Nanobody side chains at the strands and tail of a ubiquitin-like domain

A site made of β-strands and a glycine-rich tail poses two chemical problems. The strands place small hydrophobic side chains beside arginines, so a binder must accommodate both nonpolar surface and positive charge. The tail is likely to be flexible, and its glycines offer only backbone to hold. Such is the site on our target, a ubiquitin-like domain-containing protein from the fish group Percomorphaceae.

Target sequence: MGKFQIKVIGLKGDENIIDLCHSEKKMQTMTVLDAKKKIITKLNIKVDIRMVFTTEPLEESSQLQQYGIRHMSTIHVVARMPGGI

Starting nanobody, 121 residues: QVQLVESGGALVQPGGSLRLSCAASGFTFSNSAMRWYRQAPGKEREWVAGISPGGSMTKYEDSVKGRFTISRDDARNTVYLQMNSLKPEDTAVYYCAKIVRFGGGTGVSYWGQGTQVTVSS

The predicted pose of the binder on its target:
Amino acid sequence: MGKFQIKVIGLKGDENIIDLCHSEKKMQTMTVLDAKKKIITKLNIKVDIRMVFTTEPLEESSQLQQYGIRHMSTIHVVARMPGGI
Amino acid sequence: QVQLVESGGALVQPGGSLRLSCAASGFTFSNSAMRWYRQAPGKEREWVAGISPGGSMTKYEDSVKGRFTISRDDARNTVYLQMNSLKPEDTAVYYCAKIVRFGGGTGVSYWGQGTQVTVSS
Repeated sequence: MGKFQIKVIGLKGDENIIDLCHSEKKMQTMTVLDAKKKIITKLNIKVDIRMVFTTEPLEESSQLQQYGIRHMSTIHVVARMPGGI
Repeated sequence: QVQLVESGGALVQPGGSLRLSCAASGFTFSNSAMRWYRQAPGKEREWVAGISPGGSMTKYEDSVKGRFTISRDDARNTVYLQMNSLKPEDTAVYYCAKIVRFGGGTGVSYWGQGTQVTVSS
């Protein structure tokens, strides 16, 4: 079994590779929240974020596989940003 | 892949006008709120204007209200910023932004590369 990794575009636009797990069983059941926790820890993020895959913001209780996220998929994170509408 | 491409930035004299465009691709444009932000040298990026999906609602930062107009053309996947009565303090790089909703707020999911506006005599 090889590593299951994602590419994360951080809050400053920086590219990071994050190891999510080493087991296909864990990858099949991993939730968005599970991945978010790893991203927050690795990137030392101190604010609330939302994960986005392609055009779709991700729901935290959903499994990554429900969105078609696979090895080396690109996820980017967003923080709240002031502004109207 | 989402792309936002701004254009229309230029050097203009105080009191002048410019129209900025942001061509969008890679998503269902009509479903997304869009915003313009700007960033002057040494300052934080600040919100300028926003427009709802479909264009029925607009909002403006106080210092541009009455001078700037945000609009959208969903058939061309383009958002505009009409800038009138320009002042030197409007000098900045202007960024187009695709908006994503949070529970209790919003964020920017994608930024354009920016277009430079310089207001100087």

All structures and outcomes here are computed, and statements about binding describe predicted interface quality that no experiment has checked. Residues are numbered sequentially along each chain, without an antibody numbering scheme. Each mutant is compared with the parent, meaning the best design up to that point.

1. In silico, R to Y at position 35 should greatly lower affinity for the target. In the parent, this CDR1 arginine hydrogen bonds to the backbone of target G83, G84 and I85 and rests against G83. The mutant has no reliable bound structure. A guanidinium group can donate hydrogen bonds in several directions, which suits a stretch of exposed backbone, and the single hydroxyl of tyrosine probably cannot replace it. R35 stays.

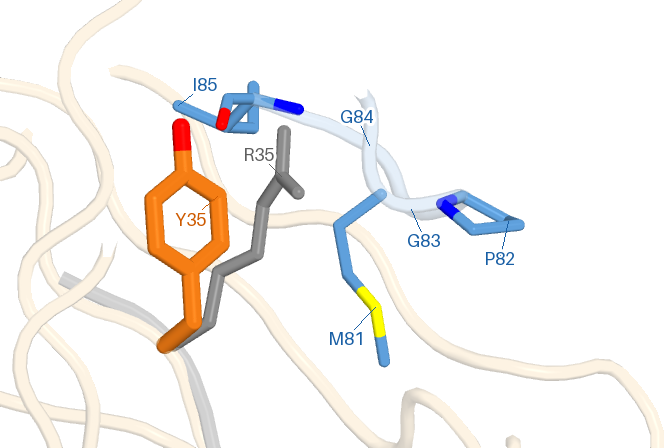
R to Y at position 35, overlaid on the parent's pose beside target M81 to I85, with the old side chain gray, the new one orange and target residues blue. Only one of the repeated predictions is pictured each time, with dashes for its possible hydrogen bonds; the discussion ignores those that don't recur across predictions.

2. As a variant of the parent, T to I at position 106 is predicted to be a much weaker binder. T106, in CDR3, makes a backbone-to-backbone hydrogen bond with target M81, whereas the mutant cannot be placed on the target with confidence. Isoleucine has the same backbone groups, so that bond alone does not explain the loss. Perhaps the smaller, polar threonine helps the loop hold its shape. T106 is retained.

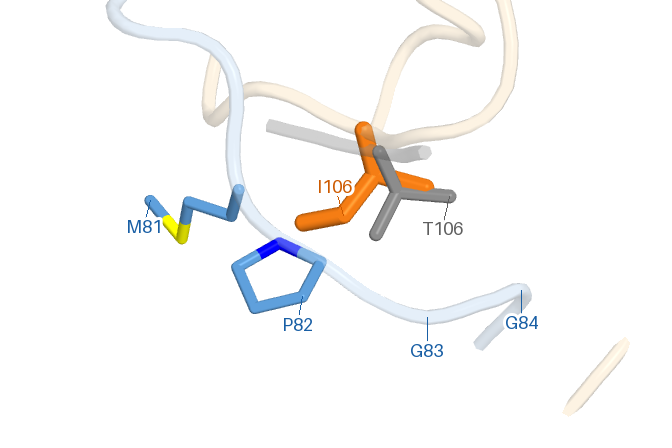
T to I at position 106, with target M81, P82, G83 and G84.

3. The short version for G to Y at position 107: better binding is predicted. The CDR3 glycine only grazes target A79, R80 and M81. Tyrosine lies against target R50, V78, A79 and R80 and hydrogen bonds to both arginines. It appears well matched to this mixed patch, offering a ring for the nonpolar atoms and a hydroxyl for polar ones. Elsewhere, binder R35 and W47 gain contacts with the tail, while binder V100 loses target P57, and binder R101 and F102 lose target R50. This mutant becomes the parent.

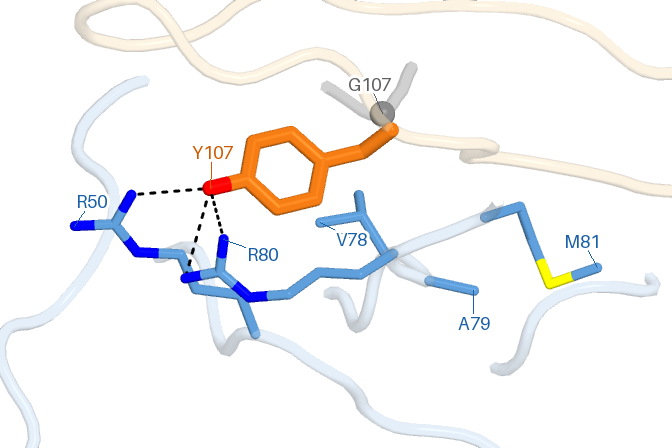
G to Y at position 107, with target R50 and V78 to M81.

4. Against the new parent, R to Y at position 35 loses heavily on predicted affinity. Here the binder's arginine hydrogen bonds to the target backbone from P82 through I85 and lies against both glycines. With tyrosine, again, no dependable pose emerges. The same result in two backgrounds suggests that Y107 on the strands cannot make up for a weakened hold on the tail. The parent is unchanged.

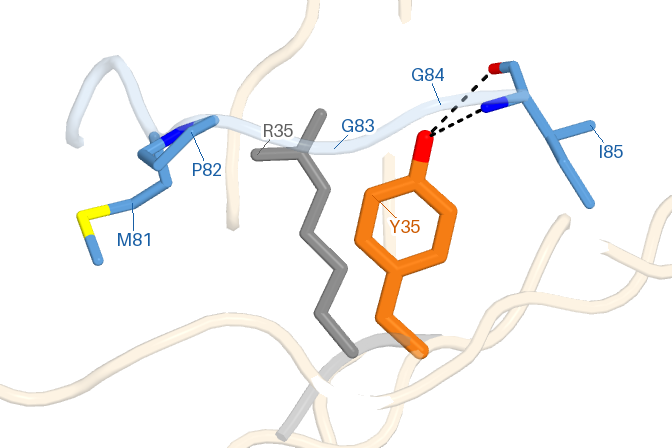
R to Y at position 35, with target M81 to I85.

5. In silico, Y to L at position 107 should lower affinity. Leucine still covers target V78, A79 and R80, but gives up the packing against R50 and the hydrogen bonds to both arginines. Binder R35 also loses its bond to the backbone of target P82. Hydrophobic bulk thus seems to supply only part of what tyrosine provides, and Y107 stays.

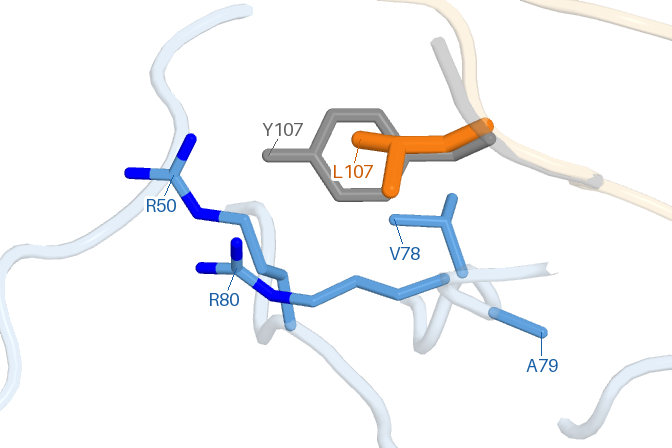
Y to L at position 107, with target R50, V78, A79 and R80.

6. As a variant of the parent, V to W at position 108 is expected to be a far weaker binder. V108, in CDR3, pairs its backbone with that of target A79 and sits against target M81. The tryptophan mutant yields no trustworthy complex. Backbone pairing draws two chains close together, and there may be too little room beside it for an indole ring. Valine is kept.

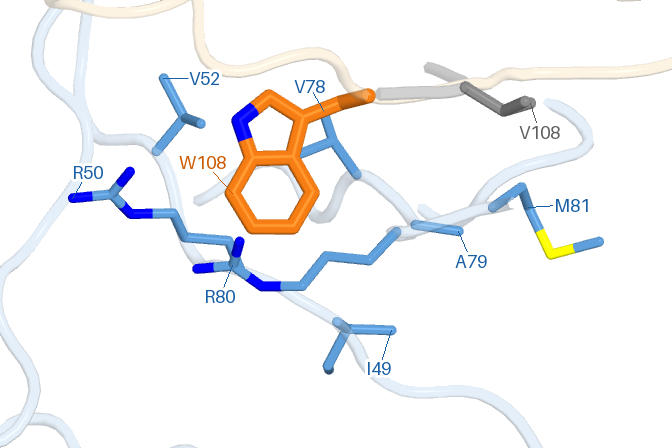
V to W at position 108, overlaid on the parent's pose, with target I49, R50, V52 and V78 to M81.

7. The short version for V to P at position 108: much worse predicted binding. The parent's hydrogen bond to target A79 and contact with M81 give way to an uncertain pose. Size is an unlikely cause, since proline is small. However, proline lacks an amide hydrogen and restricts backbone rotation, and either property could disrupt pairing with the target strand. The mutation is dropped.

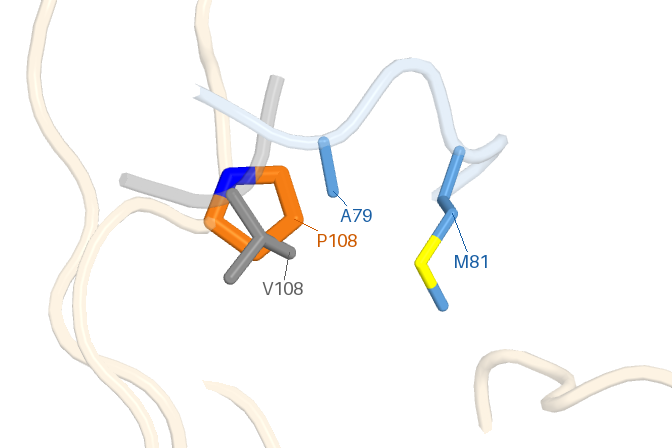
V to P at position 108, with target A79 and M81.

8. Against the parent, F to L at position 102 wins on predicted affinity. The CDR3 phenylalanine touches target V52, P57 and V78, and leucine keeps V52 and P57. Binder W47 gains packing with target P82 but loses its bond to the G84 backbone, and binder Y107 loses its bond to target R80. These contacts do not readily explain the gain, although leucine may fit this hydrophobic patch more easily than a rigid ring does. L102 is carried forward with Y107.

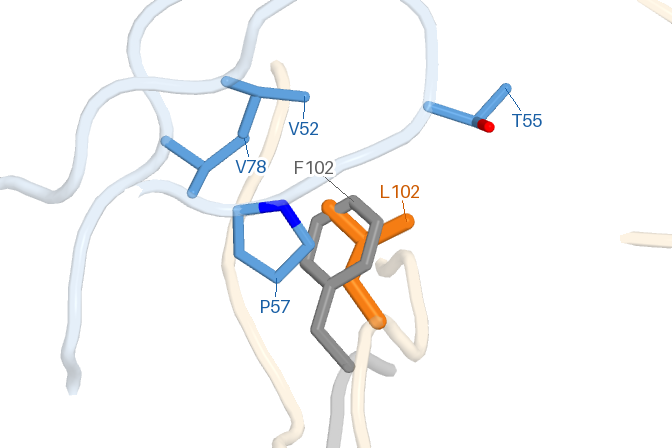
F to L at position 102, with target V52, T55, P57 and V78.

9. In silico, Y to H at position 110 should weaken binding. In the current parent, this CDR3 tyrosine lies across target L11, K12 and G13. Histidine makes only glancing contact with L11 and G13. Its ring is smaller and more polar, and probably covers this part of the target less well. Y110 remains.

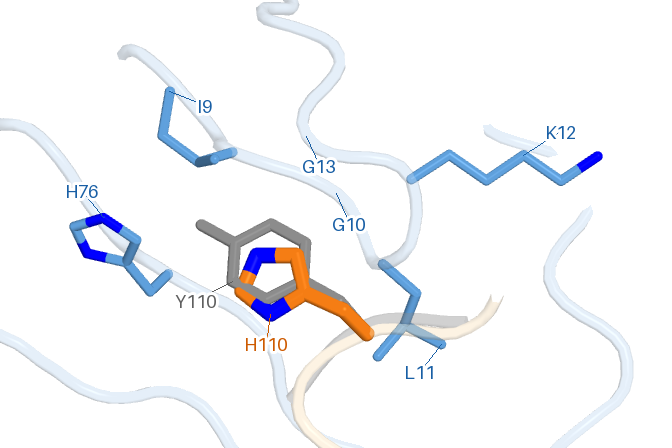
Y to H at position 110, with target I9 to G13 and H76.

10. As a variant of the parent, V to M at position 108 is computed to be a much weaker binder. Methionine preserves the backbone hydrogen bond with target A79 but loses valine's packing against target M81. The backbone bond is therefore apparently not enough. A short β-branched side chain favors an extended backbone and keeps its bulk nearby, which a long, flexible one may fail to do. V108 stays.

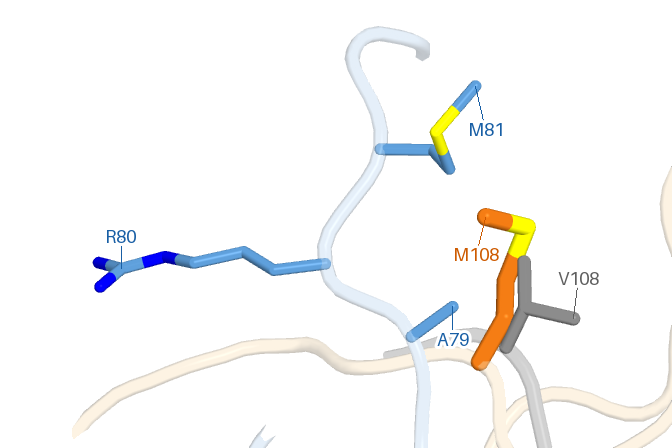
V to M at position 108, with target A79, R80 and M81.

11. The short version for V to Y at position 108: far worse binding is expected. Valine engages target A79 and M81, but with tyrosine no bound arrangement can be assigned reliably. Taken with tryptophan, proline and methionine, this suggests that the position needs both a compact side chain and a backbone free to pair. The parent stands.

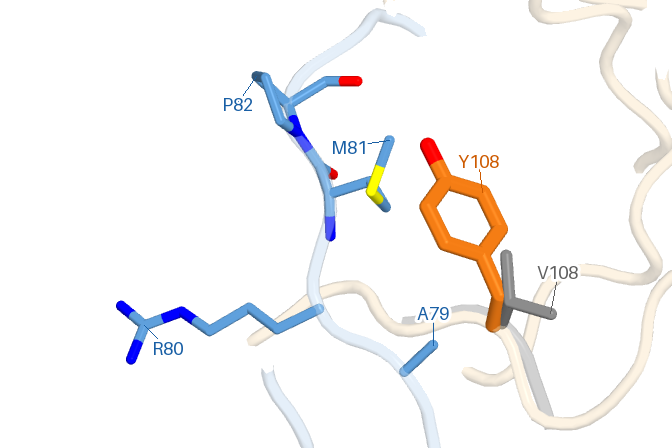
V to Y at position 108, with target A79 to P82.

12. Against the parent, G to E at position 105 wins on modelled affinity. The CDR3 glycine has no consistent contact with the target, and glutamate just reaches target R50 and R80. No salt bridge is evident, so direct contact explains little. Attraction between the carboxylate and the nearby arginines is plausible, as is a stiffer loop once glycine is replaced. E105 joins L102 and Y107 in the parent.

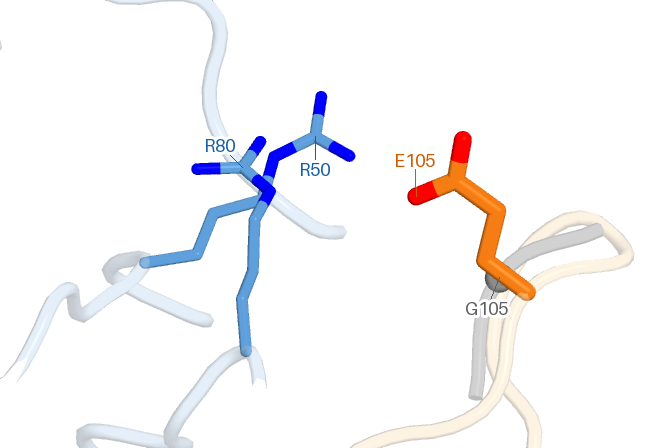
G to E at position 105, with target R50 and R80.

13. In silico, L to I at position 102 should reduce affinity. Leucine in this parent rests on target V52, whereas isoleucine contacts P57 instead. Binder Y107 regains its hydrogen bond to target R80, but framework residues R45, W47 and W111 lose their packing with target M81, P82 and V47, respectively. Because the two side chains are isomers, the difference probably lies in shape: branching nearer the backbone may shift how the nanobody sits. L102 is retained.

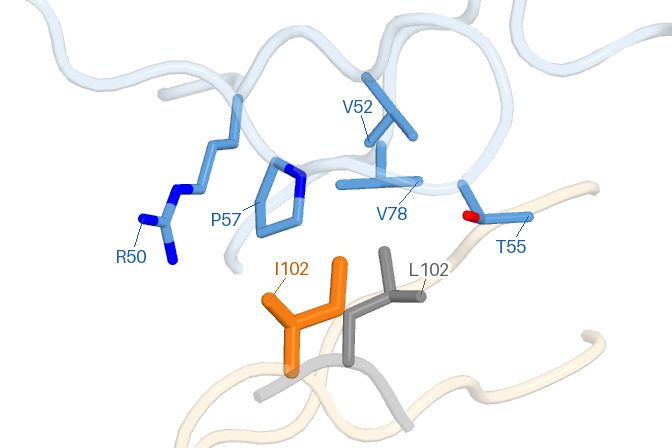
L to I at position 102, with target R50, V52, T55, P57 and V78.

14. As a variant of the parent, T to Y at position 58 is predicted to bind about equally well. Either side chain at this CDR2 position only brushes target I85. Binder W47 trades packing with target P82 for a bond to the G84 backbone, and binder W111 loses target V47. The added ring seems to find nothing more to cover at the edge of the site, and the parent keeps T58.

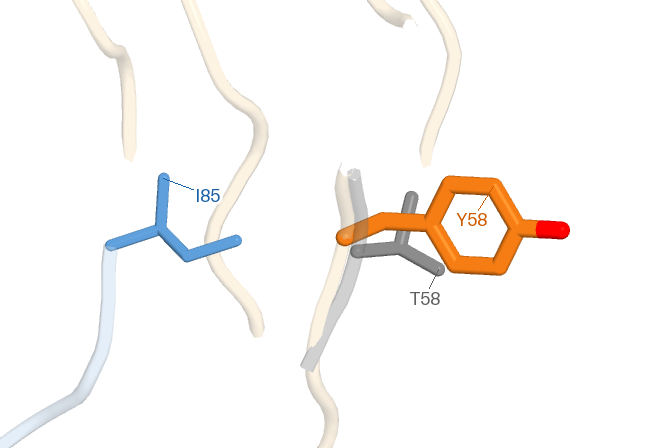
T to Y at position 58, with target I85.

15. The short version for T to L at position 58: little or no change in predicted binding. Leucine, like threonine, scarcely reaches target I85, and binder W47 loses its contact with target P82. Small polar, aromatic and aliphatic residues all perform similarly here, as one would expect of a peripheral position. The mutation is not carried forward.

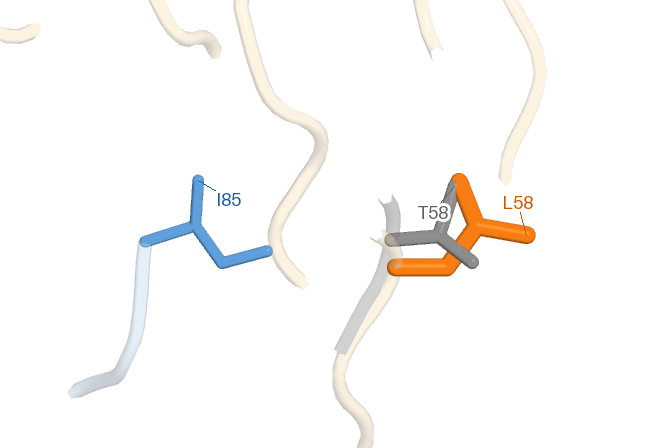
T to L at position 58, with target I85.

16. Against the parent, Y to W at position 107 loses on computed affinity. Tryptophan covers the same target residues, R50, V78, A79 and R80, but lacks the hydrogen bond to R50. Binder W111 also loses contact with target V47. A tyrosine hydroxyl can accept a hydrogen bond from arginine, whereas the indole NH is a donor. With the leucine result, this suggests that the hydroxyl matters, although both mutations also change shape. Y107 stays.

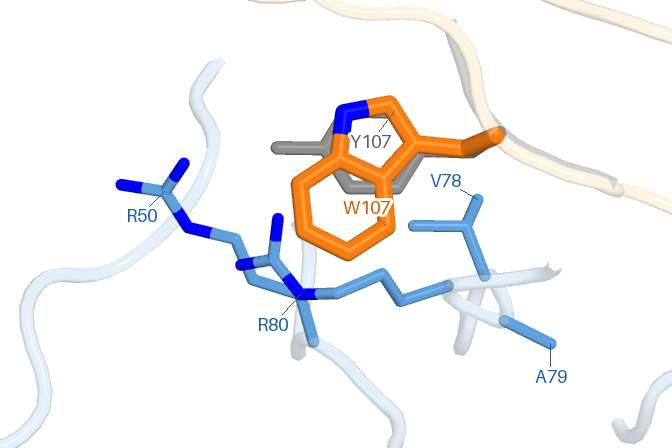
Y to W at position 107, with target R50, V78, A79 and R80.

17. In silico, A to V at position 33 should leave affinity about the same. Both side chains at this CDR1 position touch target I85, the last residue of the chain. There appears to be room for the larger valine, but it reaches no new partner. The parent keeps A33.

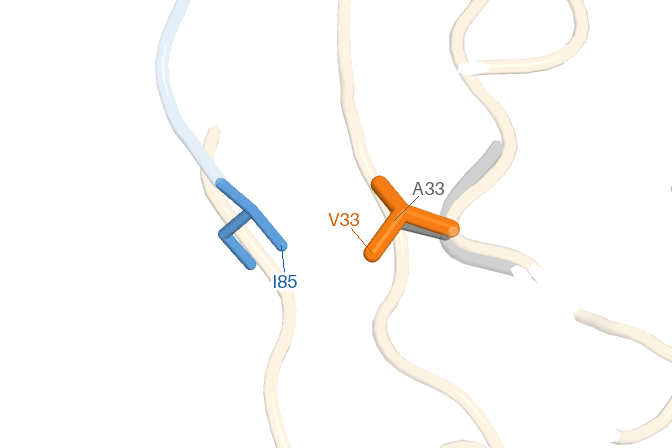
A to V at position 33, with target I85.

The best design in the series carries three CDR3 mutations: F to L at position 102, G to E at position 105 and G to Y at position 107. It is predicted to bind far better than the starting nanobody, and its interface is modelled with confidence.

Final sequence: QVQLVESGGALVQPGGSLRLSCAASGFTFSNSAMRWYRQAPGKEREWVAGISPGGSMTKYEDSVKGRFTISRDDARNTVYLQMNSLKPEDTAVYYCAKIVRLGGETYVSYWGQGTQVTVSS

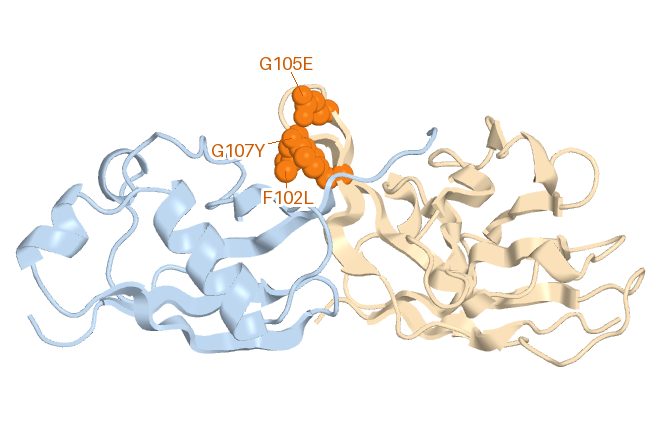
The whole final complex, with the target pale blue, the binder pale orange and the side chains that differ from the start as orange spheres.

The predictions favor a binder that holds the target's tail and strands together. At the tail, they favor arginine at binder position 35, hydrogen bonding to the backbone of target G83 to I85. In the final model, binder Y37, R45, W47 and W111 gather around target M81 to G84, and W111 also engages target L11 and V47, although these framework positions were not varied. Near target I85, binder positions 33 and 58 tolerate the replacements tried without benefiting from them.

Along the strands, the predictions favor tyrosine at binder position 107, which combines packing with a hydrogen bond to target R50, and compact valine at 108, paired with target A79 and touching M81. Around these they favor threonine at 106, leucine at 102 against target V52, glutamate at 105 near the target's arginines, and tyrosine at 110 beside target G13. The changes most clearly to avoid are tyrosine at 35, isoleucine at 106, and large residues or proline at 108. Leucine or tryptophan at 107, isoleucine or phenylalanine at 102 and histidine at 110 carry smaller but clear predicted costs.